Side-chain requirements of a minibinder against a YceI-like protein

An isoleucine in a proline-rich loop marked the binding site on the target, a lipid/polyisoprenoid-binding YceI-like domain-containing protein from Acidobacteriota. Variants of a 77-residue minibinder were compared at this site, each against the current lead, the best design up to that point. No binding was measured, and every structure and effect described here was predicted.

Target sequence: MNLAGTWNLEVATPFGKHPATLVFEGTGDALNGHITSRLGDAQLGDLSVSDDGFNASVSLDFQGKPYDAAIAGRVDDDQIDGTIKVKHPIAPTIKYTGTRASQ

Starting binder sequence: GRYVEFPFEFEGVPEPTAKIVEESMDFLLDYFIEELPDEFSAELLERRLNEKKNELLRKLKAGEKVKKGRIFLSANQ

Modelled complex:
């Protein structure tokens, strides 16, 4: 399983599906990731790669306030699906799907 | 006009405290208003969240269950 590259995501929100881009760069222990969306750029932290996916942390900024979240994904060839779970007692689990970008 | 429904559940506790209810409604405002489409009113969203907050606080005081709920928002017509 190879995470490196760009992934075009659709993130399910209460108002519909919204695009985002998940980028993994580097190799091995130097692999890093970030998400780009209308909310801006966010770096992934604590990235852990498994045989079929990944887990990481990310800080999401809503209205100028930071909220910690866990992001997880499962990869099957050029397809990805996963979740973003904001670390809050009431926060919904946000689902996403995506495909590997050409290039 | 669009109409959206936001189901919620308080995780990690059997019942939320009043503080958790208040903090949770504040979080939902931040979460939704960041991506609120133009056909929805931010003022209406805040009003609906405040109404839900007061409902949940009243239920807690009365010993009623508040573990789950829903928020409804209509688009501007």
């Amino acid at each position: 399983m190879n995470l490196a590259g760009t992934w075009n995501l659709e993130v399910a929100t209460p108002f519909g599906k919204h695009p985002a881009t998940l980028v993994f760069e580097g190799t091995g222990d130097a692999l890093n990731g970030h998400i780009t969306s209308r909310l801006g750029d966010a770096q992934l932290g604590d990235l852990s790669v498994s045989d079929d996916g990944f887990n990481a942390s990310v800080s999401l900024d809503f209205q100028g306030k930071p909220y910690d979240a866990a992001i997880a994904g499962r990869v099957d060839d050029d397809q990805i699906d996963g979740t973003i779970k904001v670390k809050h007692p009431i926060a919904p689990t946000i689902k996403y799907t995506g495909t590997r970008a050409s290039q | 006009g669009r109409y959206v429904e936001f189901p919620f559940e308080f995780e990690g506790v059997p019942e939320p405290t009043a503080k958790i209810v208040e903090e949770s409604m504040d979080f939902l405002l931040d979460y939704f208003i960041e991506e609120l489409p133009d056909e929805f009113s931010a003022e209406l969203l805040e009003r609906r969240l405040n109404e839900k907050k007061n409902e949940l606080l009243r239920k807690l005081k009365a010993g009623e269950k508040v573990k789950k709920g829903r928020i409804f928002l209509s688009a501007n017509q």

In the starting model, the binder's first strand and first helix met target I90 and F15, while the helix also lay against target F62 and Y67. All substitutions were made in the binder.

The S24N variant was predicted to bind far more weakly than the starting design. In the first helix, serine had rested against target I90, whereas asparagine also reached P89 and hydrogen-bonded to H88. Binder F27 lost its contact with target I90 and binder E11 its salt bridge, so the local gains may have come at the expense of the wider fit.

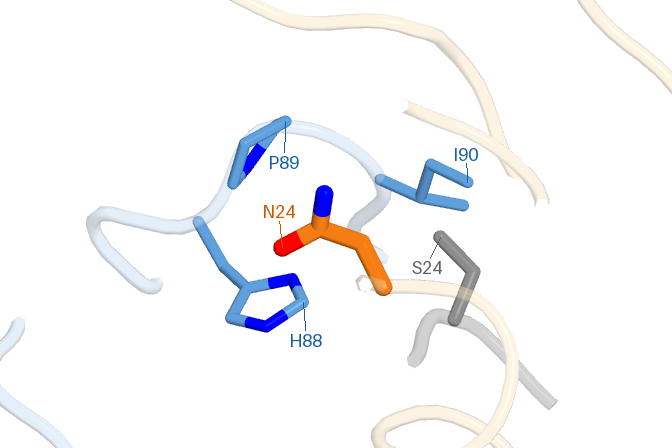
S24N beside target H88, P89 and I90, with the old side chain in gray, the new in orange and target residues in blue. The close-ups each come from a single predicted structure, whose polar contacts are dashed; only those that persist from model to model count as bonds in the text.

Predicted affinity after E34A/R48A was essentially unchanged. Alanine 34 gave up hydrogen bonds to target Q63 and only grazed L39 and F62, while position 48, in the second helix, had no stable contact in either form. The glutamate's interactions therefore appeared dispensable.

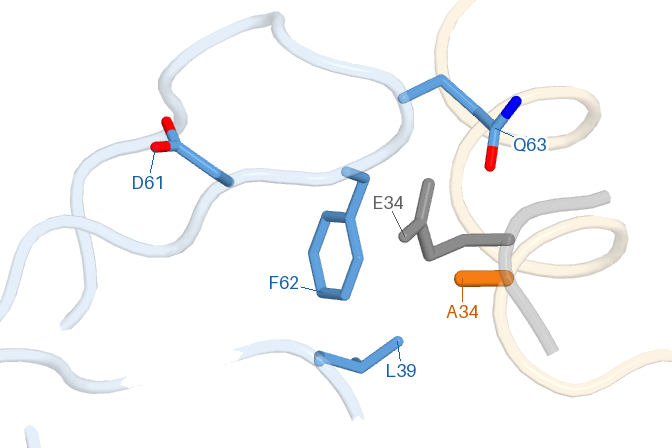
E34A beside target L39, D61, F62 and Q63.

In the D30V variant, modelled recognition of the target was far poorer. Valine still lay against target F62 and Y67 but could form neither the aspartate's salt bridge to K65 nor its hydrogen bond to Y67. This helix position seemed to need polar partners as well as packing.

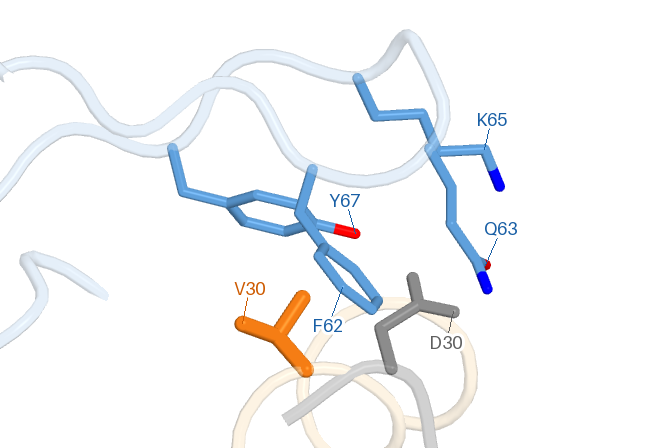
D30V beside target F62, Q63, K65 and Y67.

Introduced into the current lead, F27E/D30T produced a large loss in predicted binding, and the binder could not be placed reliably. Binder F27 had occupied a largely nonpolar patch formed by target F62, Y67, V86, H88, I90 and A91. A carboxylate there was probably costly, although its effect could not be separated from the removal of binder D30.

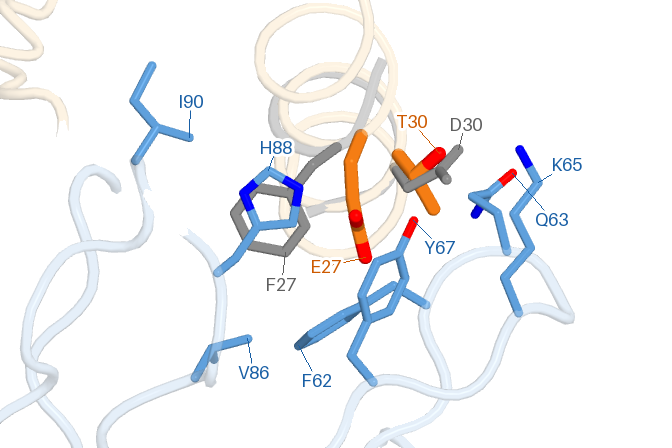
F27E/D30T laid onto the earlier pose, near target F62, K65, Y67 and I90.

The F27L variant was computed to bind on par with the current lead. Leucine retained target Y67, H88 and I90 but no longer reached F62, V86 or A91. New hydrogen bonds elsewhere, including one from binder E23 to target H88, may have offset the smaller footprint.

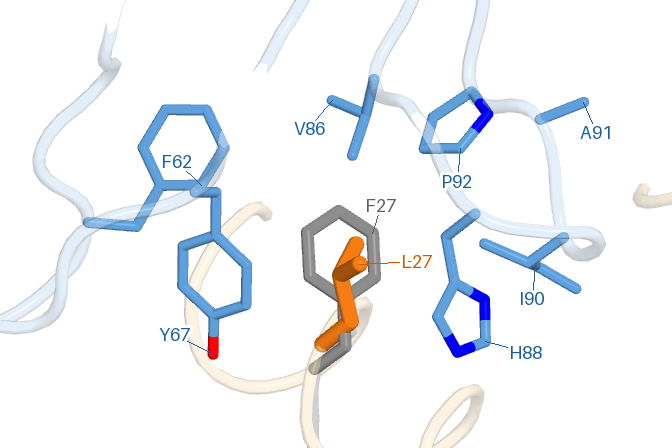
F27L among target F62, Y67, V86, H88 and I90.

Expected affinity after F32L stayed about the same. Leucine covered target P14 and F15 as phenylalanine had, suggesting that this helix position did not require an aromatic ring.

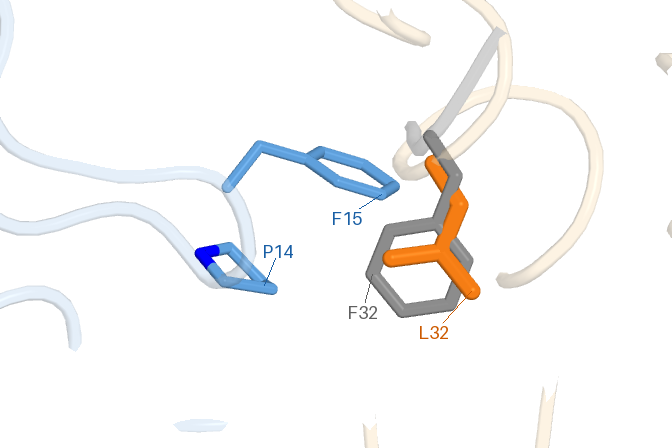
F32L beside target P14 and F15.

In the E11K/I33L variant, predicted recognition was better, and it replaced the starting design as the current lead. In the binder loop, lysine 11 lost the salt bridge to target K85, kept the backbone pairing with P89 and added a hydrogen bond to the A91 backbone. Leucine 33 touched target Q63 as isoleucine had. The contacts changed more at position 11, but neither substitution was tested alone.

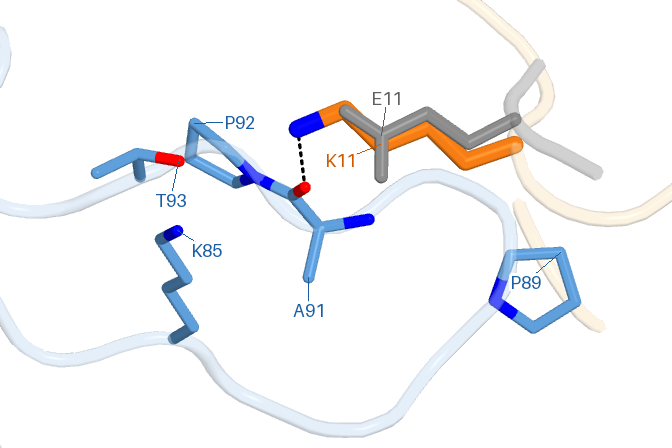
E11K beside target K85, P89, A91 and T93.

Added to this lead, E34A/P37R produced a gain in predicted binding, and both substitutions were carried forward. Alanine 34 retained only target F62, and arginine 37 gave up the proline's contact with target F15 without finding a steady partner. Binder Y31 and E35 now met target F15, so the benefit may have been indirect.

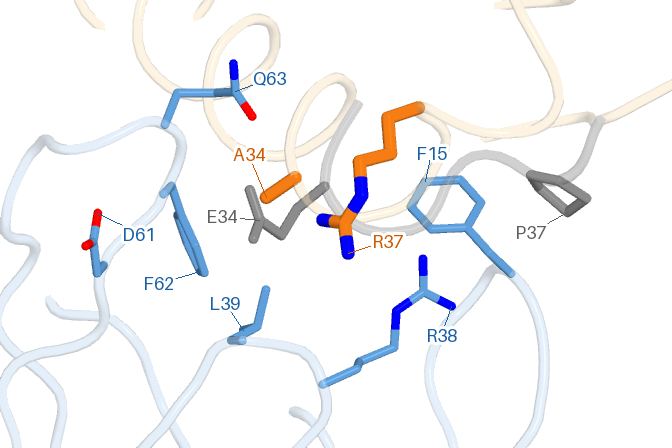
E34A/P37R near target F15, R38, L39, F62 and Q63.

Binding of the F10S/L36D variant was predicted to be far weaker than that of the current lead, and no dependable complex emerged. Binder F10 had covered target I90, and binder L36 had covered target F15. Polar replacements presumably weakened both hydrophobic patches, in unknown proportions.

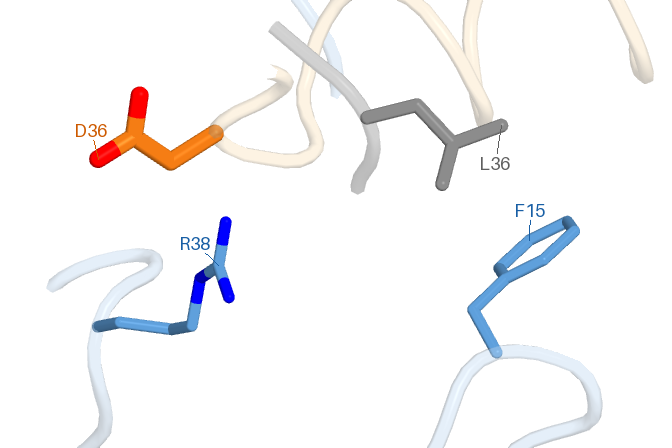
L36D laid onto the earlier pose, near target F15 and R38.

Computed affinity after E22R/R37G was sharply reduced, and the binder's position became uncertain. Neither original residue had steadily touched the target, so the contacts did not explain the result. Glycine may have loosened the loop following the first helix, or the charge reversal may have disturbed the helix itself.

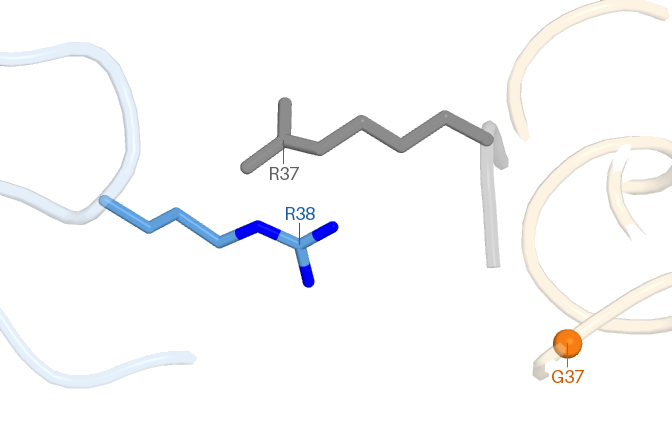
R37G laid onto the earlier pose, near target R38.

In the F10W variant, modelled recognition was better, and the tryptophan joined the current lead. Phenylalanine had touched target I90 alone, whereas the larger indole spanned P89 and I90. Broader coverage of this nonpolar loop was the likely reason for the gain.

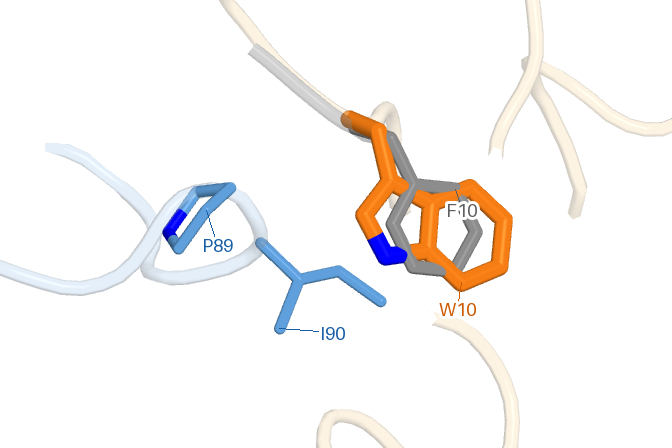
F10W beside target P89 and I90.

Introduced into the current lead, V4R/F27L produced a loss in predicted binding. On the first strand, arginine 4 kept the valine's contact with target F15 and hydrogen-bonded to its backbone, but binder R2 lost its own bond there. Leucine 27 again covered less of its patch. Its earlier neutrality cast suspicion on V4R, although the background had since changed.

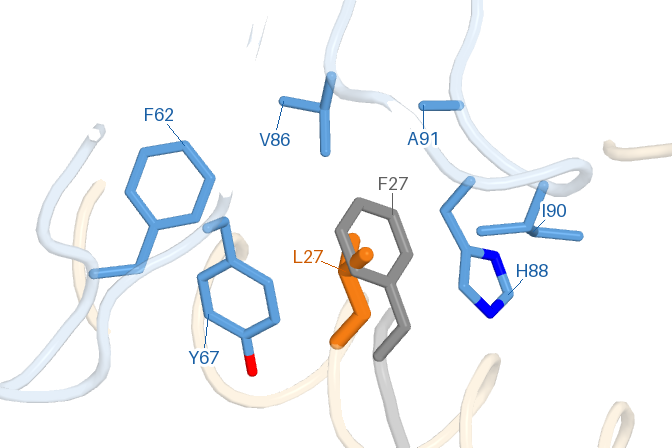
F27L among target F62, Y67, V86, H88, I90 and A91.

The F27N/E35I variant was expected to bind far more weakly than the current lead and adopted no reliable orientation. Asparagine put a small polar group in place of the buried ring. Isoleucine removed the salt bridge that binder E35 by then formed with target R38, and either change could have been responsible.

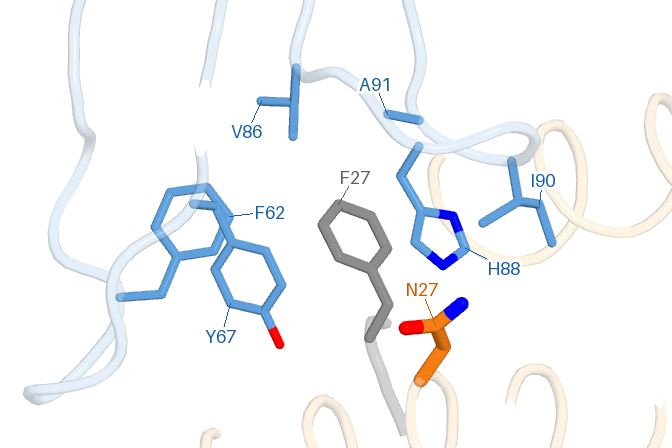
F27N laid onto the earlier pose, among target F62, Y67, V86, H88 and I90.

Predicted affinity after S24D/L33V was roughly unchanged. Aspartate 24 kept the serine's contact with target I90 and hydrogen-bonded to H88 and the I90 backbone, while valine 33 settled against target Q63, which leucine had only brushed. Binder K11 lost its bonds to target A91 and T93, perhaps cancelling these gains. As aspartate and asparagine are similar in size, bulk alone seemed unlikely to explain the S24N result.

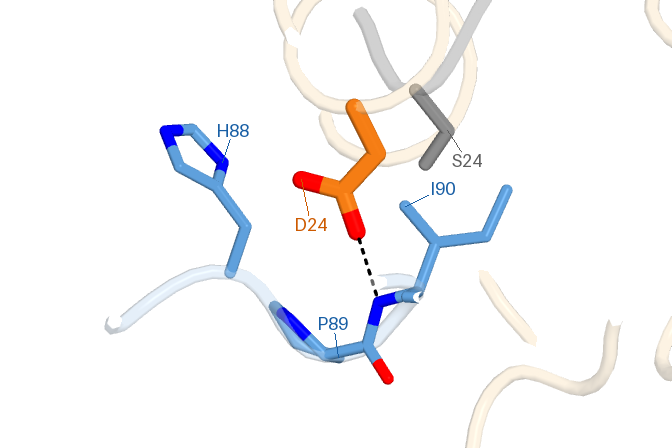
S24D beside target H88, P89 and I90.

In the F8R variant, computed recognition was far poorer, with no well-defined binding mode. The phenylalanine had extended from the first strand onto target I90, whose hydrocarbon side chain presumably offered little to a charged guanidinium group.

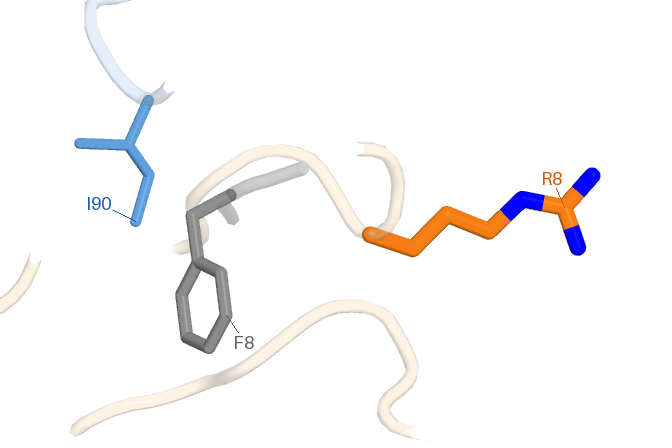
F8R laid onto the earlier pose, near target I90.

Placed in the current lead, L28M produced a loss in modelled binding. Both side chains reached target I90 from the helix, so the contacts gave no clear explanation. Branched leucine may simply have fitted better than the more flexible methionine.

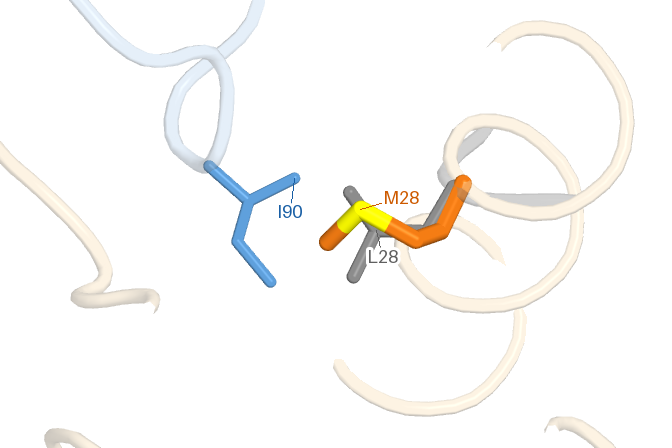
L28M beside target I90.

Binding of the R2A/E35K variant was predicted to be far weaker than that of the current lead, and its placement was unreliable. Alanine removed the side chain that had hydrogen-bonded to the backbone of target F15. Lysine put a positive charge where glutamate had paired with target R38, making repulsion a plausible but unisolated cause.

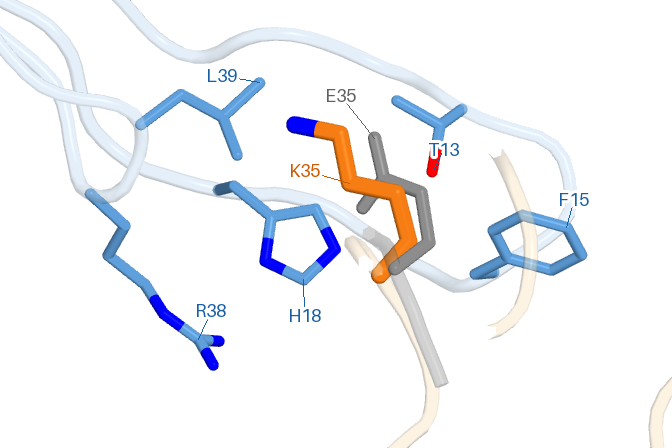
E35K near target T13, F15, H18, R38 and L39.

Expected affinity after A34E/R37G was greatly reduced, again without a trustworthy pose. In the current lead, alanine 34 touched target F62, and arginine 37 had come to hydrogen-bond with target Q63. Glutamate 34 had been tolerated earlier, whereas both variants carrying R37G fared badly, which implicated the glycine without proving it responsible.

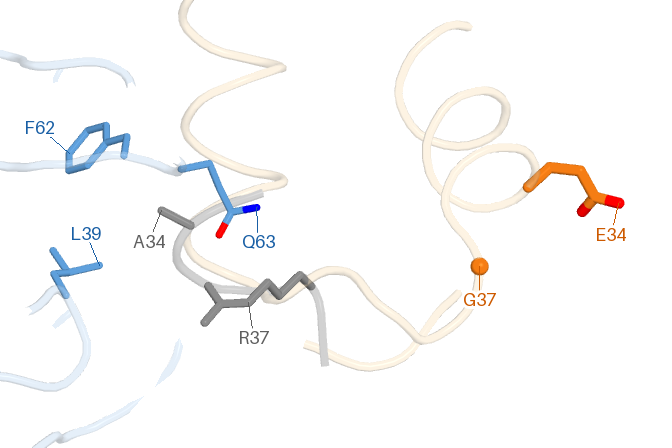
A34E/R37G laid onto the earlier pose, near target L39, F62 and Q63.

The best design overall was F10W/E11K/I33L/E34A/P37R. It was predicted to bind far better than the starting design, and its interface was modelled with confidence.

Final binder sequence: GRYVEFPFEWKGVPEPTAKIVEESMDFLLDYFLAELRDEFSAELLERRLNEKKNELLRKLKAGEKVKKGRIFLSANQ

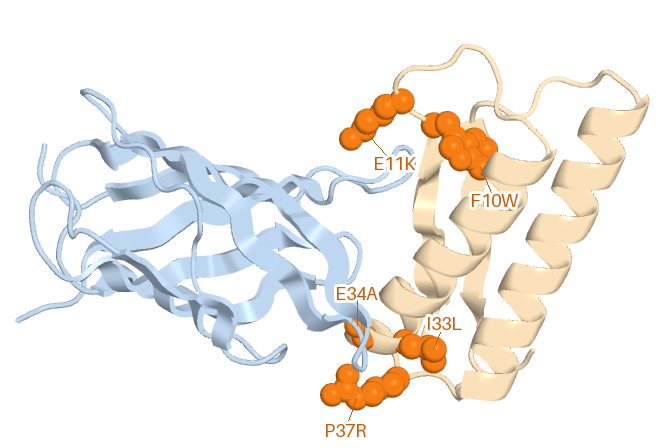
The final complex, with the target in pale blue, the binder in pale orange and the side chains that differ from the start as orange spheres.

Taken together, the predictions favored a nonpolar enclosure for target I90, built from binder F8, W10, F27 and L28, with tryptophan preferred to phenylalanine at position 10 and leucine to methionine at 28. Binder V4, F6, Y31, F32 and L36 formed a second cluster around target F15. Leucine was tolerated singly at binder position 27 or 32 but brought no gain. Beside these clusters, the models favored aspartate at 30, facing target K65 and Y67. Paired substitutions gave less direct support for glutamate at 35, facing target R38, for arginine at 2, and for the combinations E11K/I33L and E34A/P37R.

The predictions argued against charged or small polar residues in place of the nonpolar ones in either cluster, against asparagine at binder position 24 and valine at 30, and probably against glycine at 37. Additional hydrogen bonds did not in themselves ensure better predicted binding.